Mutating a minibinder against phosphopantetheine adenylyltransferase

The target, a phosphopantetheine adenylyltransferase sequence from Clostridia: MKVILPGSYDPITLGHLELIKRASSLYDEVFVTIFINPEKNYRFSLADRVKMISLATEELPNVVVDSSDGYVVDYMREKGIDKIIKGYRNAVDLEYERRQASFNLERGGYETELWRADDAFKDVSSTKARGYIASGENLEEILPEKVISFLNNH

The starting binder, 66 residues long: QLSPEEEEALARRGLASYDRFQELYRASGGRATPALRAFYRRFLREFGDLMQFLTYQMYQILKQSQ

Backbone model:
């Protein structure tokens, strides 16, 4: 069974990595795919985001890093992906993720499995990561080690 | 820089705004009207960082609608 963890990954965080590792242990192939909105101003370039995910997951042999600019469900059909996995940290996240899940089910017939984030990462987000990166403080609390090394080298 | 309470309040406003977008889109007969495009651009500006994937869904809807 092939699964996808879609996101913007601007950047990948320890919260994302925990879910990716969990999926990697359970499924045959795990797609970590960036979906690109050309009208959004991202903090990191697509190339840098792909590189950071690749570095963070380089020891997971069944993880495929990719990008797309179409509907998630159309990408899944093209790649033969069976299911969407999304994390949630709290009740508000769950409401958010249910809207995404309903859209993808209605448009493409694909189910979403919603995973509760480990309590250790309930306050982790890419938004907070971008703030920590700007301040230079506490990066190890929110980012994978190899991502921190990447950022230190520019 | 937002407190947990401020983040939750912002997220609730964003969810309500997303639901309003869907309502207006349905009422338009599935057309990407200038009003819907303006709505999306305000949403992107205000909630795009917090709600990246709902924003992406709105973008895709408008991209494929005429």
């Amino acid at each position: 069974m092939k699964v996808i963890l879609p996101g913007s990954y601007d950047p990948i965080t320890l919260g994302h990595l925990e879910l990716i590792k969990r999926a990697s242990s359970l499924y045959d192939e795990v797609f970590v795919t960036i979906f690109i909105n050309p009208e959004k101003n991202y903090r990191f370039s697509l190339a840098d985001r792909v590189k950071m995910i690749s570095l963070a997951t380089e020891e997971l042999p069944n993880v495929v890093v990719d990008s797309s600019d179409g509907y998630v469900v159309d990408y899944m059909r093209e790649k033969g992906i069976d299911k969407i996995i999304k994390g949630y940290r709290n009740a508000v996240d769950l409401e958010y993720e249910r809207r995404q899940a309903s859209f993808n089910l209605e448009r493409g017939g694909y189910e979403t499995e919603l995973w509760r984030a480990d309590d250790a990462f309930k306050d982790v987000s890419s938004t907070k990561a971008r703030g920590y990166i700007a301040s230079g403080e506490n990066l190890e609390e929110i980012l994978p080690e190899k991502v921190i090394s990447f950022l230190n080298n520019h | 820089q937002l407190s947990p309470e401020e983040e939750e309040a912002l997220a609730r406003r964003g969810l309500a705004s997303y639901d309003r977008f869907q309502e207006l889109y349905r009422a338009s007969g599935g057309r990407a009207t200038p009003a819907l495009r303006a709505f999306y651009r305000r949403f992107l500006r205000e909630f795009g960082d917090l709600m990246q994937f709902l924003t992406y869904q709105m973008y895709q809807i408008l991209k494929q609608s005429q």

The target site combines a helical face (V92, E95, Y96, R99, Q100, F103), loops carrying S8, I36 to K40 and D69 to Y71, strand residues G7 and F35, and a patch at T127 and R130. The binder meets it with three helices. All structures and effects here are model predictions, plausible but untested by experiment. Each mutant is built on the current lead, initially the starting binder.

1. In the model, do E7D, D49W and Y56Q tighten or loosen the complex? They loosen it greatly, leaving no reliable pose. The lead's E7 only grazes the target, but its D49 bonds to target T127 and R130, and its Y56 rests on target F35, I36 and N37. Losing that charge or that ring could be costly, though neither is tested alone.

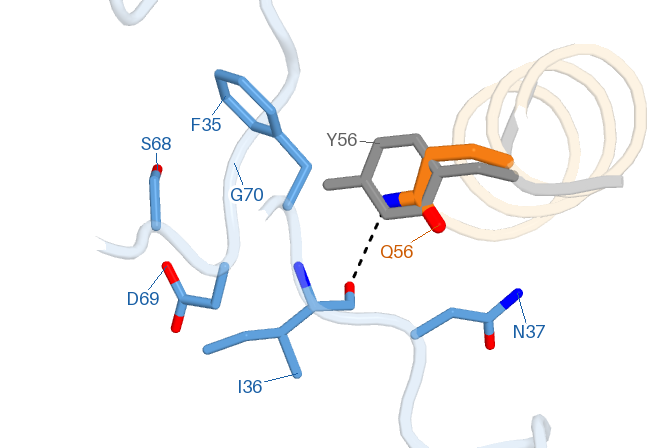
Y56Q near target F35, I36, N37 and S68 to G70, with the old side chain gray, the new one orange and target residues blue. Here and below, any dashes link polar atoms that lie close in one sampled model; the text counts only contacts that most of the models share.

2. Does the Y59F mutant gain or lose predicted affinity? It loses affinity. Either ring, on binder helix 3, lies against target N37, P38 and E39, so the contacts do not explain the loss. Tyrosine's hydroxyl may simply suit this polar loop better.

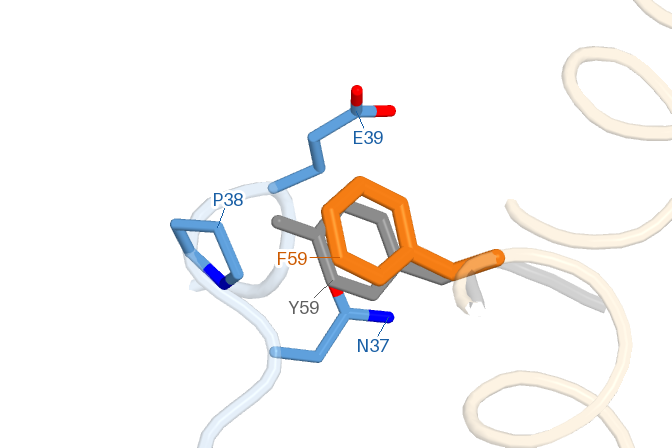
Y59F beside target N37, P38 and E39.

3. Determine whether predicted binding rises after L44H, Q52Y and Q60W. No, it stays about flat. Binder Y52 trades glutamine's hydrogen bond to target S8 for bonds to target Y42 and the F35 backbone. H44 loses leucine's packing on target E39 and K40, and W60 still touches target G70 and Y71 but drops glutamine's hydrogen bonds. Gains and losses may cancel, and the lead stands.

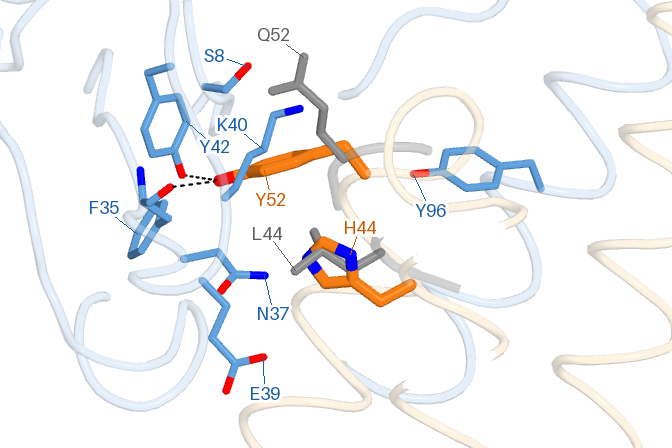
Q52Y and L44H among target S8, F35, N37, E39, K40, Y42 and Y96.

4. Are E7I, Y40N and L54F expected to make the binder bind better? No, it binds far worse, and the model cannot place it with confidence. In the lead, Y40 hydrogen-bonds to target N37 and E39, and L54 sits against target Y96. Asparagine may be too short or phenylalanine too bulky, but their effects cannot be separated.

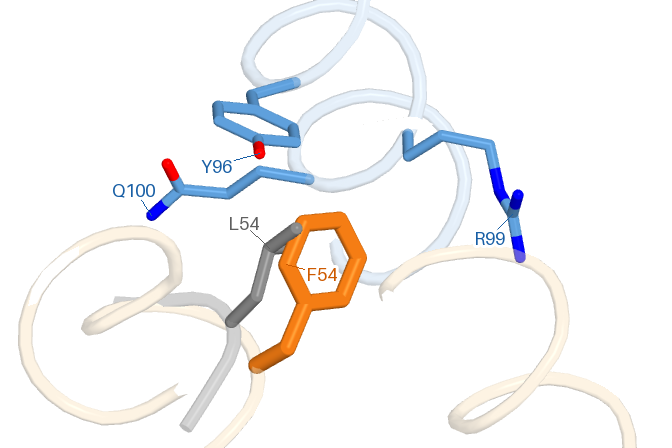
L54F near target Y96, R99 and Q100.

5. Do Y40F and R41P tighten or loosen the modelled complex? They loosen it sharply, and its arrangement becomes uncertain. Phenylalanine lacks the hydroxyl that binder Y40 offers target N37 and E39. Binder R41 hardly reaches the target, but proline there could distort helix 2.

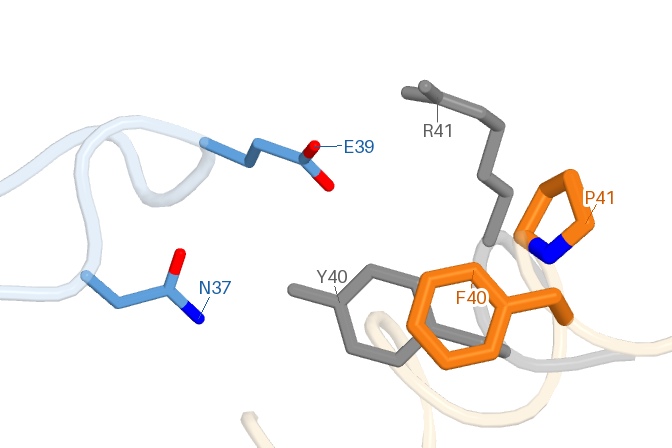
Y40F and R41P, overlaid on the earlier design's pose, near target N37 and E39.

6. Explain whether the mutant with D49Q, L54N and I61S gains or loses predicted affinity. It loses affinity. Binder Q49 still hydrogen-bonds to target R130 but cannot form a salt bridge. N54 shifts from target Y96 to Q100, and S61 barely reaches target F103, which isoleucine packed against. The lost charge and lost hydrophobic surface may both contribute.

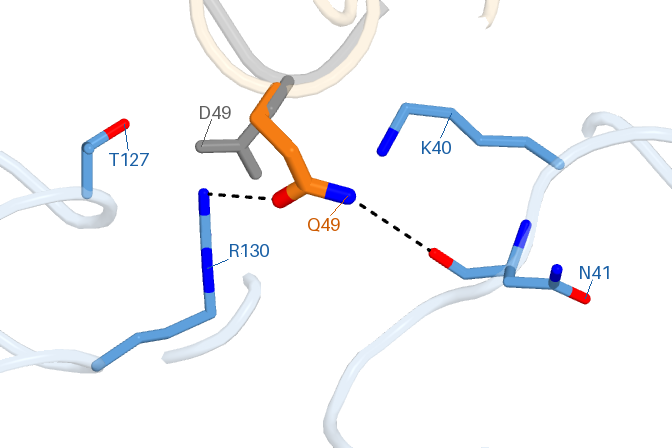
D49Q among target K40, N41, T127 and R130.

7. Does computed binding rise after L50D, Q57A and Y59F? No, it falls steeply, with no dependable pose. Y59F is already unfavorable alone. In addition, alanine shortens binder Q57, which leaned on target F103, and aspartate puts a charge at the end of helix 2, where leucine only brushed target Y96. Either might deepen the loss.

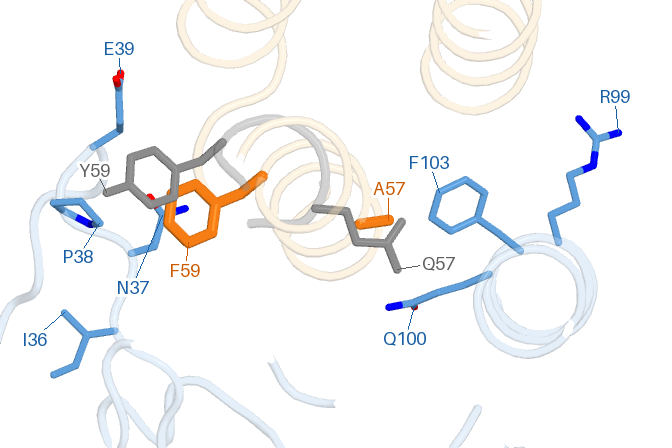
Y59F and Q57A near target I36 to E39, R99, Q100 and F103.

8. Do D49R and Y59F improve predicted binding? No, it gets worse. Binder R49 replaces an attractive charge with one like that of target R130, holding that residue only through a backbone hydrogen bond and losing the bond to target T127. F59 keeps its loop contacts, but since Y59F hurts by itself, arginine's share is unclear.

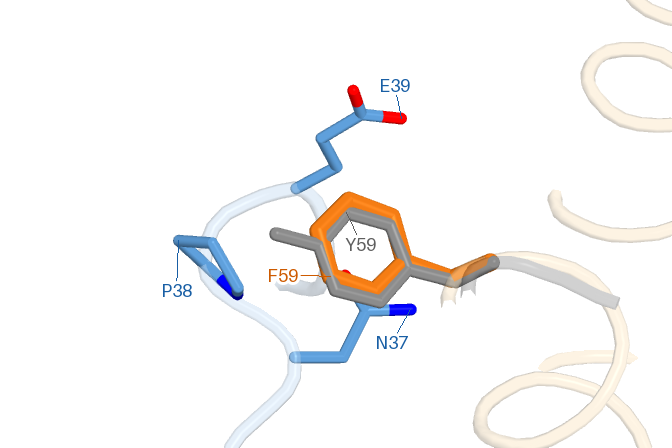
Y59F against target N37, P38 and E39.

9. In the model, do M51L and Q52D tighten or loosen the complex? They tighten it, and this mutant becomes the current lead. L51, in the loop before binder helix 3, lies on target Y96 as methionine did. D52 keeps the hydrogen bonds to target S8 and Y96 and adds a salt bridge with target K40. That charge pair is a plausible cause, though the two mutations arrive together.

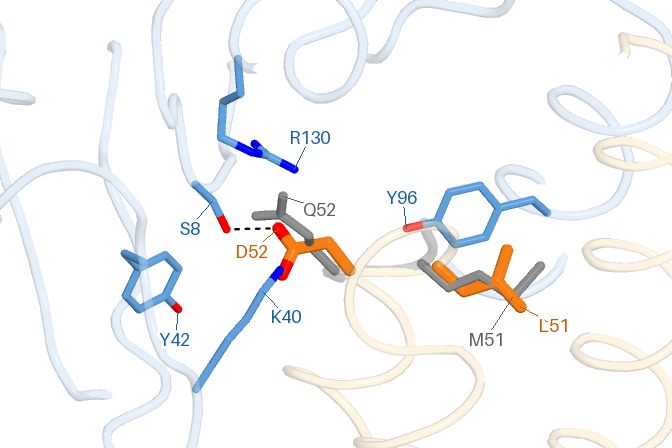
Q52D and M51L among target S8, K40, Y42, Y96 and R130.

10. Does the D52I mutant gain or lose predicted affinity against the new lead? It loses affinity. Isoleucine merely touches target K40, giving up the salt bridge and both hydrogen bonds, while binder D49 switches from target R130 to K40. Position 52 appears to need a polar group, which glutamine, tyrosine and aspartate all supply.

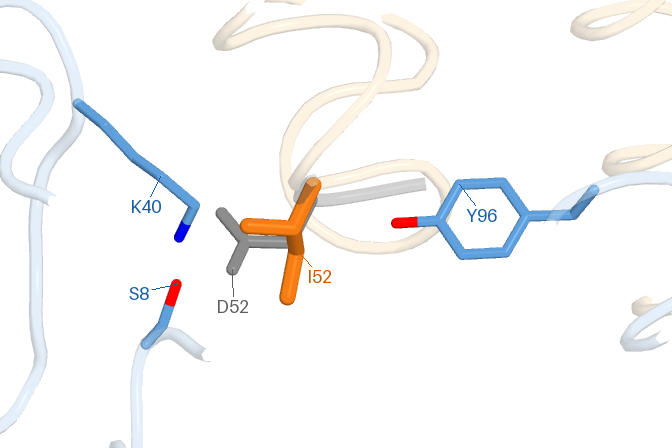
D52I beside target S8, K40 and Y96.

11. Determine whether modelled binding rises after D19Y, F53Q and I61F. No, it drops a long way. Binder F53 filled a pocket lined by target P6, G7, F35, V72 and Q100, whereas Q53 touches only target Y96. Y19 rests on target R99 without aspartate's salt bridge, and F61 stays on target F103. The vacated pocket and lost charge pair are the likeliest causes.

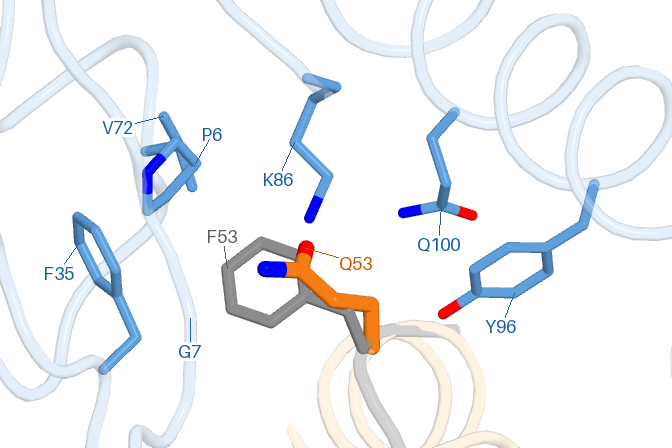
F53Q with target P6, G7, F35, V72, K86, Y96 and Q100.

12. Is L51I expected to make the binder bind better? No, it binds worse. Both side chains contact target Y96, so the contacts offer no clear explanation. Isoleucine branches nearer the backbone than leucine or methionine and may fit this binder loop less comfortably.

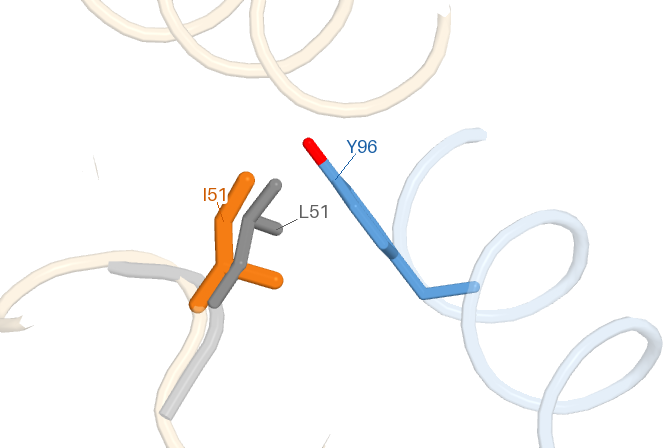
L51I beside target Y96.

13. Does L15V tighten or loosen the modelled complex? Neither; it is essentially unchanged, and the lead keeps leucine. Valine, on binder helix 1, no longer reaches target E95 but still meets target Y96 and R99, which seems to be enough.

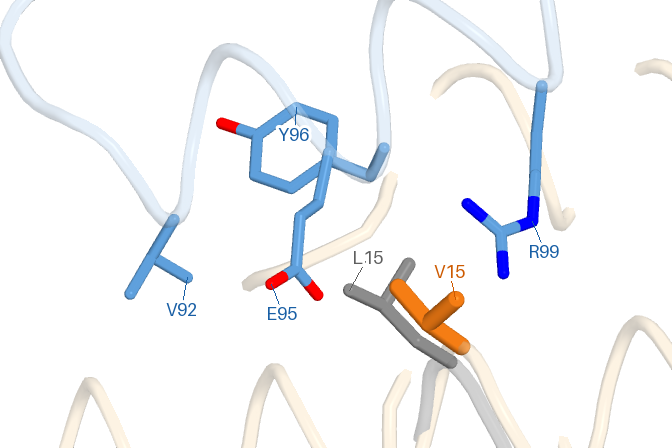
L15V near target V92, E95, Y96 and R99.

14. Explain whether the F53M mutant gains or loses predicted affinity. It gains affinity and becomes the current lead. Methionine touches less of the pocket, keeping target G7 and F35 and its backbone bond to target Y96. Meanwhile binder L54 gains contact with target R99, and Y56 with target N37 and G70. A flexible, still hydrophobic side chain may let helix 3 settle better.

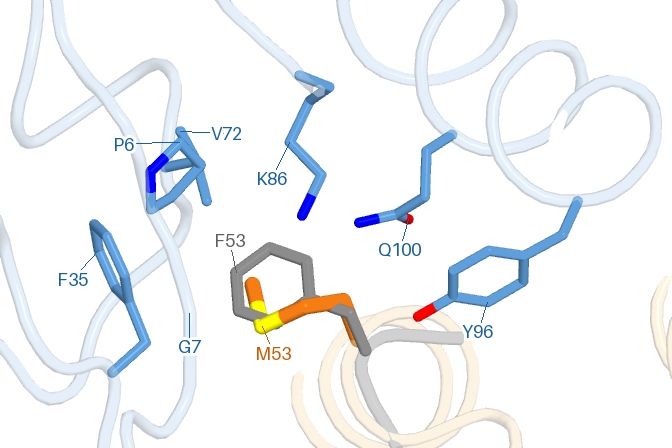
F53M with target P6, G7, F35, V72, K86, Y96 and Q100.

15. Does computed binding rise after Q22M, L50V and Q57I? Yes, it rises, and all three mutations pass into the lead. Binder M22 reaches target F103 from helix 1, where glutamine made no lasting contact, and I57 adds target Q100 to its contact with F103. Position 50 stays clear of the target, and M53 slips off target F35. Hydrophobic cover for F103 probably helps, though no mutation is isolated.

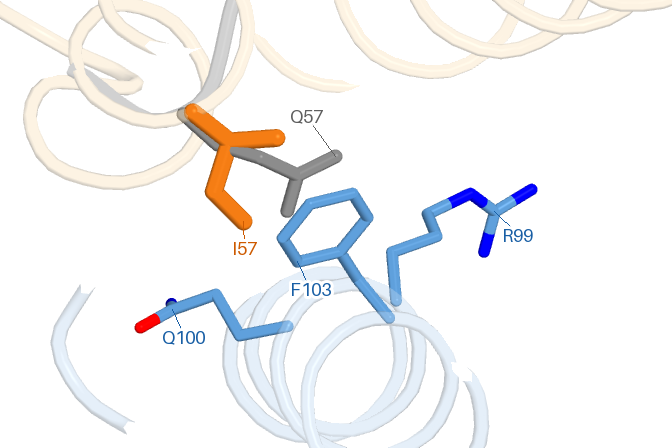
Q57I near target R99, Q100 and F103.

16. Do R12L, Y56R and Q60R improve predicted binding? No, it becomes far worse, with no trustworthy pose. Leucine cannot keep binder R12's salt bridge with target E95. The arginines replace Y56, which lay on target F35 to N37 and G70, and Q60, which bonded to the target D69 backbone. Any of these losses could matter.

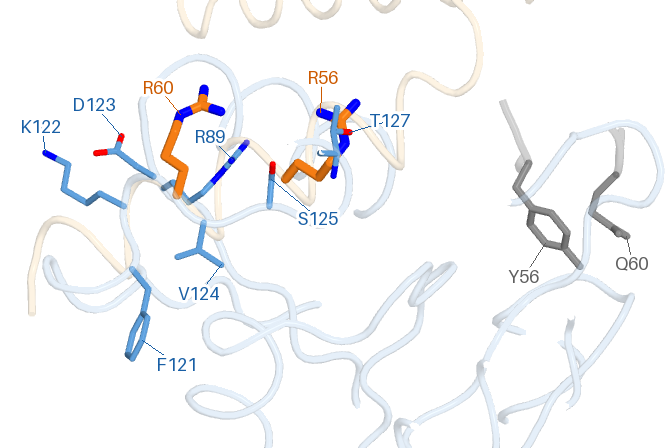
Y56R and Q60R, overlaid on the earlier design's pose, with target R89, F121 to S125 and T127.

The best design overall is mutant 15, carrying Q22M, L50V, M51L, Q52D, F53M and Q57I. It is predicted to bind far better than the start, with a confidently modelled interface.

Its sequence: QLSPEEEEALARRGLASYDRFMELYRASGGRATPALRAFYRRFLREFGDVLDMLTYIMYQILKQSQ

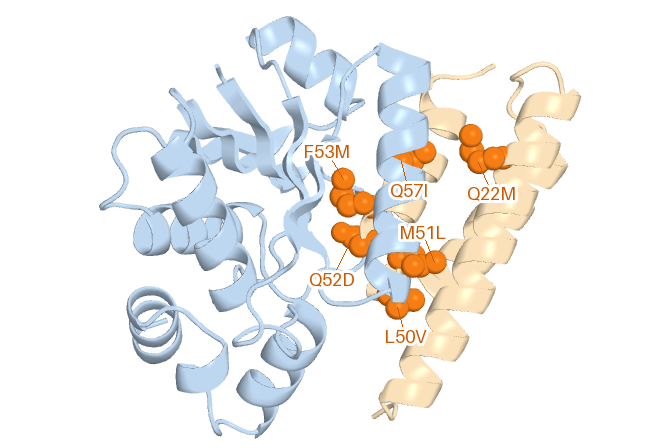
The final complex, with the target pale blue, the binder pale orange and side chains that differ from the start as orange spheres.

The predictions favor a binder whose helix 3 carries most of the interface. Position 52 suits a polar residue, preferably aspartate, facing target S8 and K40, and position 53 suits methionine over phenylalanine beside target G7. Leucine at 51 and 54 covers target Y96, while hydrophobic residues at 22, 57 and 61 surround target F103. Tyrosine is preferred to phenylalanine at 59, and position 15 accepts leucine or valine.

On weaker evidence, from combined mutations, the model favors keeping binder Y40 and Y56 against the target loop around N37, and binder R12, D19 and D49 opposite target E95, R99 and R130. It disfavors isoleucine at 51 or 52 and, less certainly, glutamine at 53, proline in helix 2, and small or polar replacements for the side chains covering target Y96 and F103.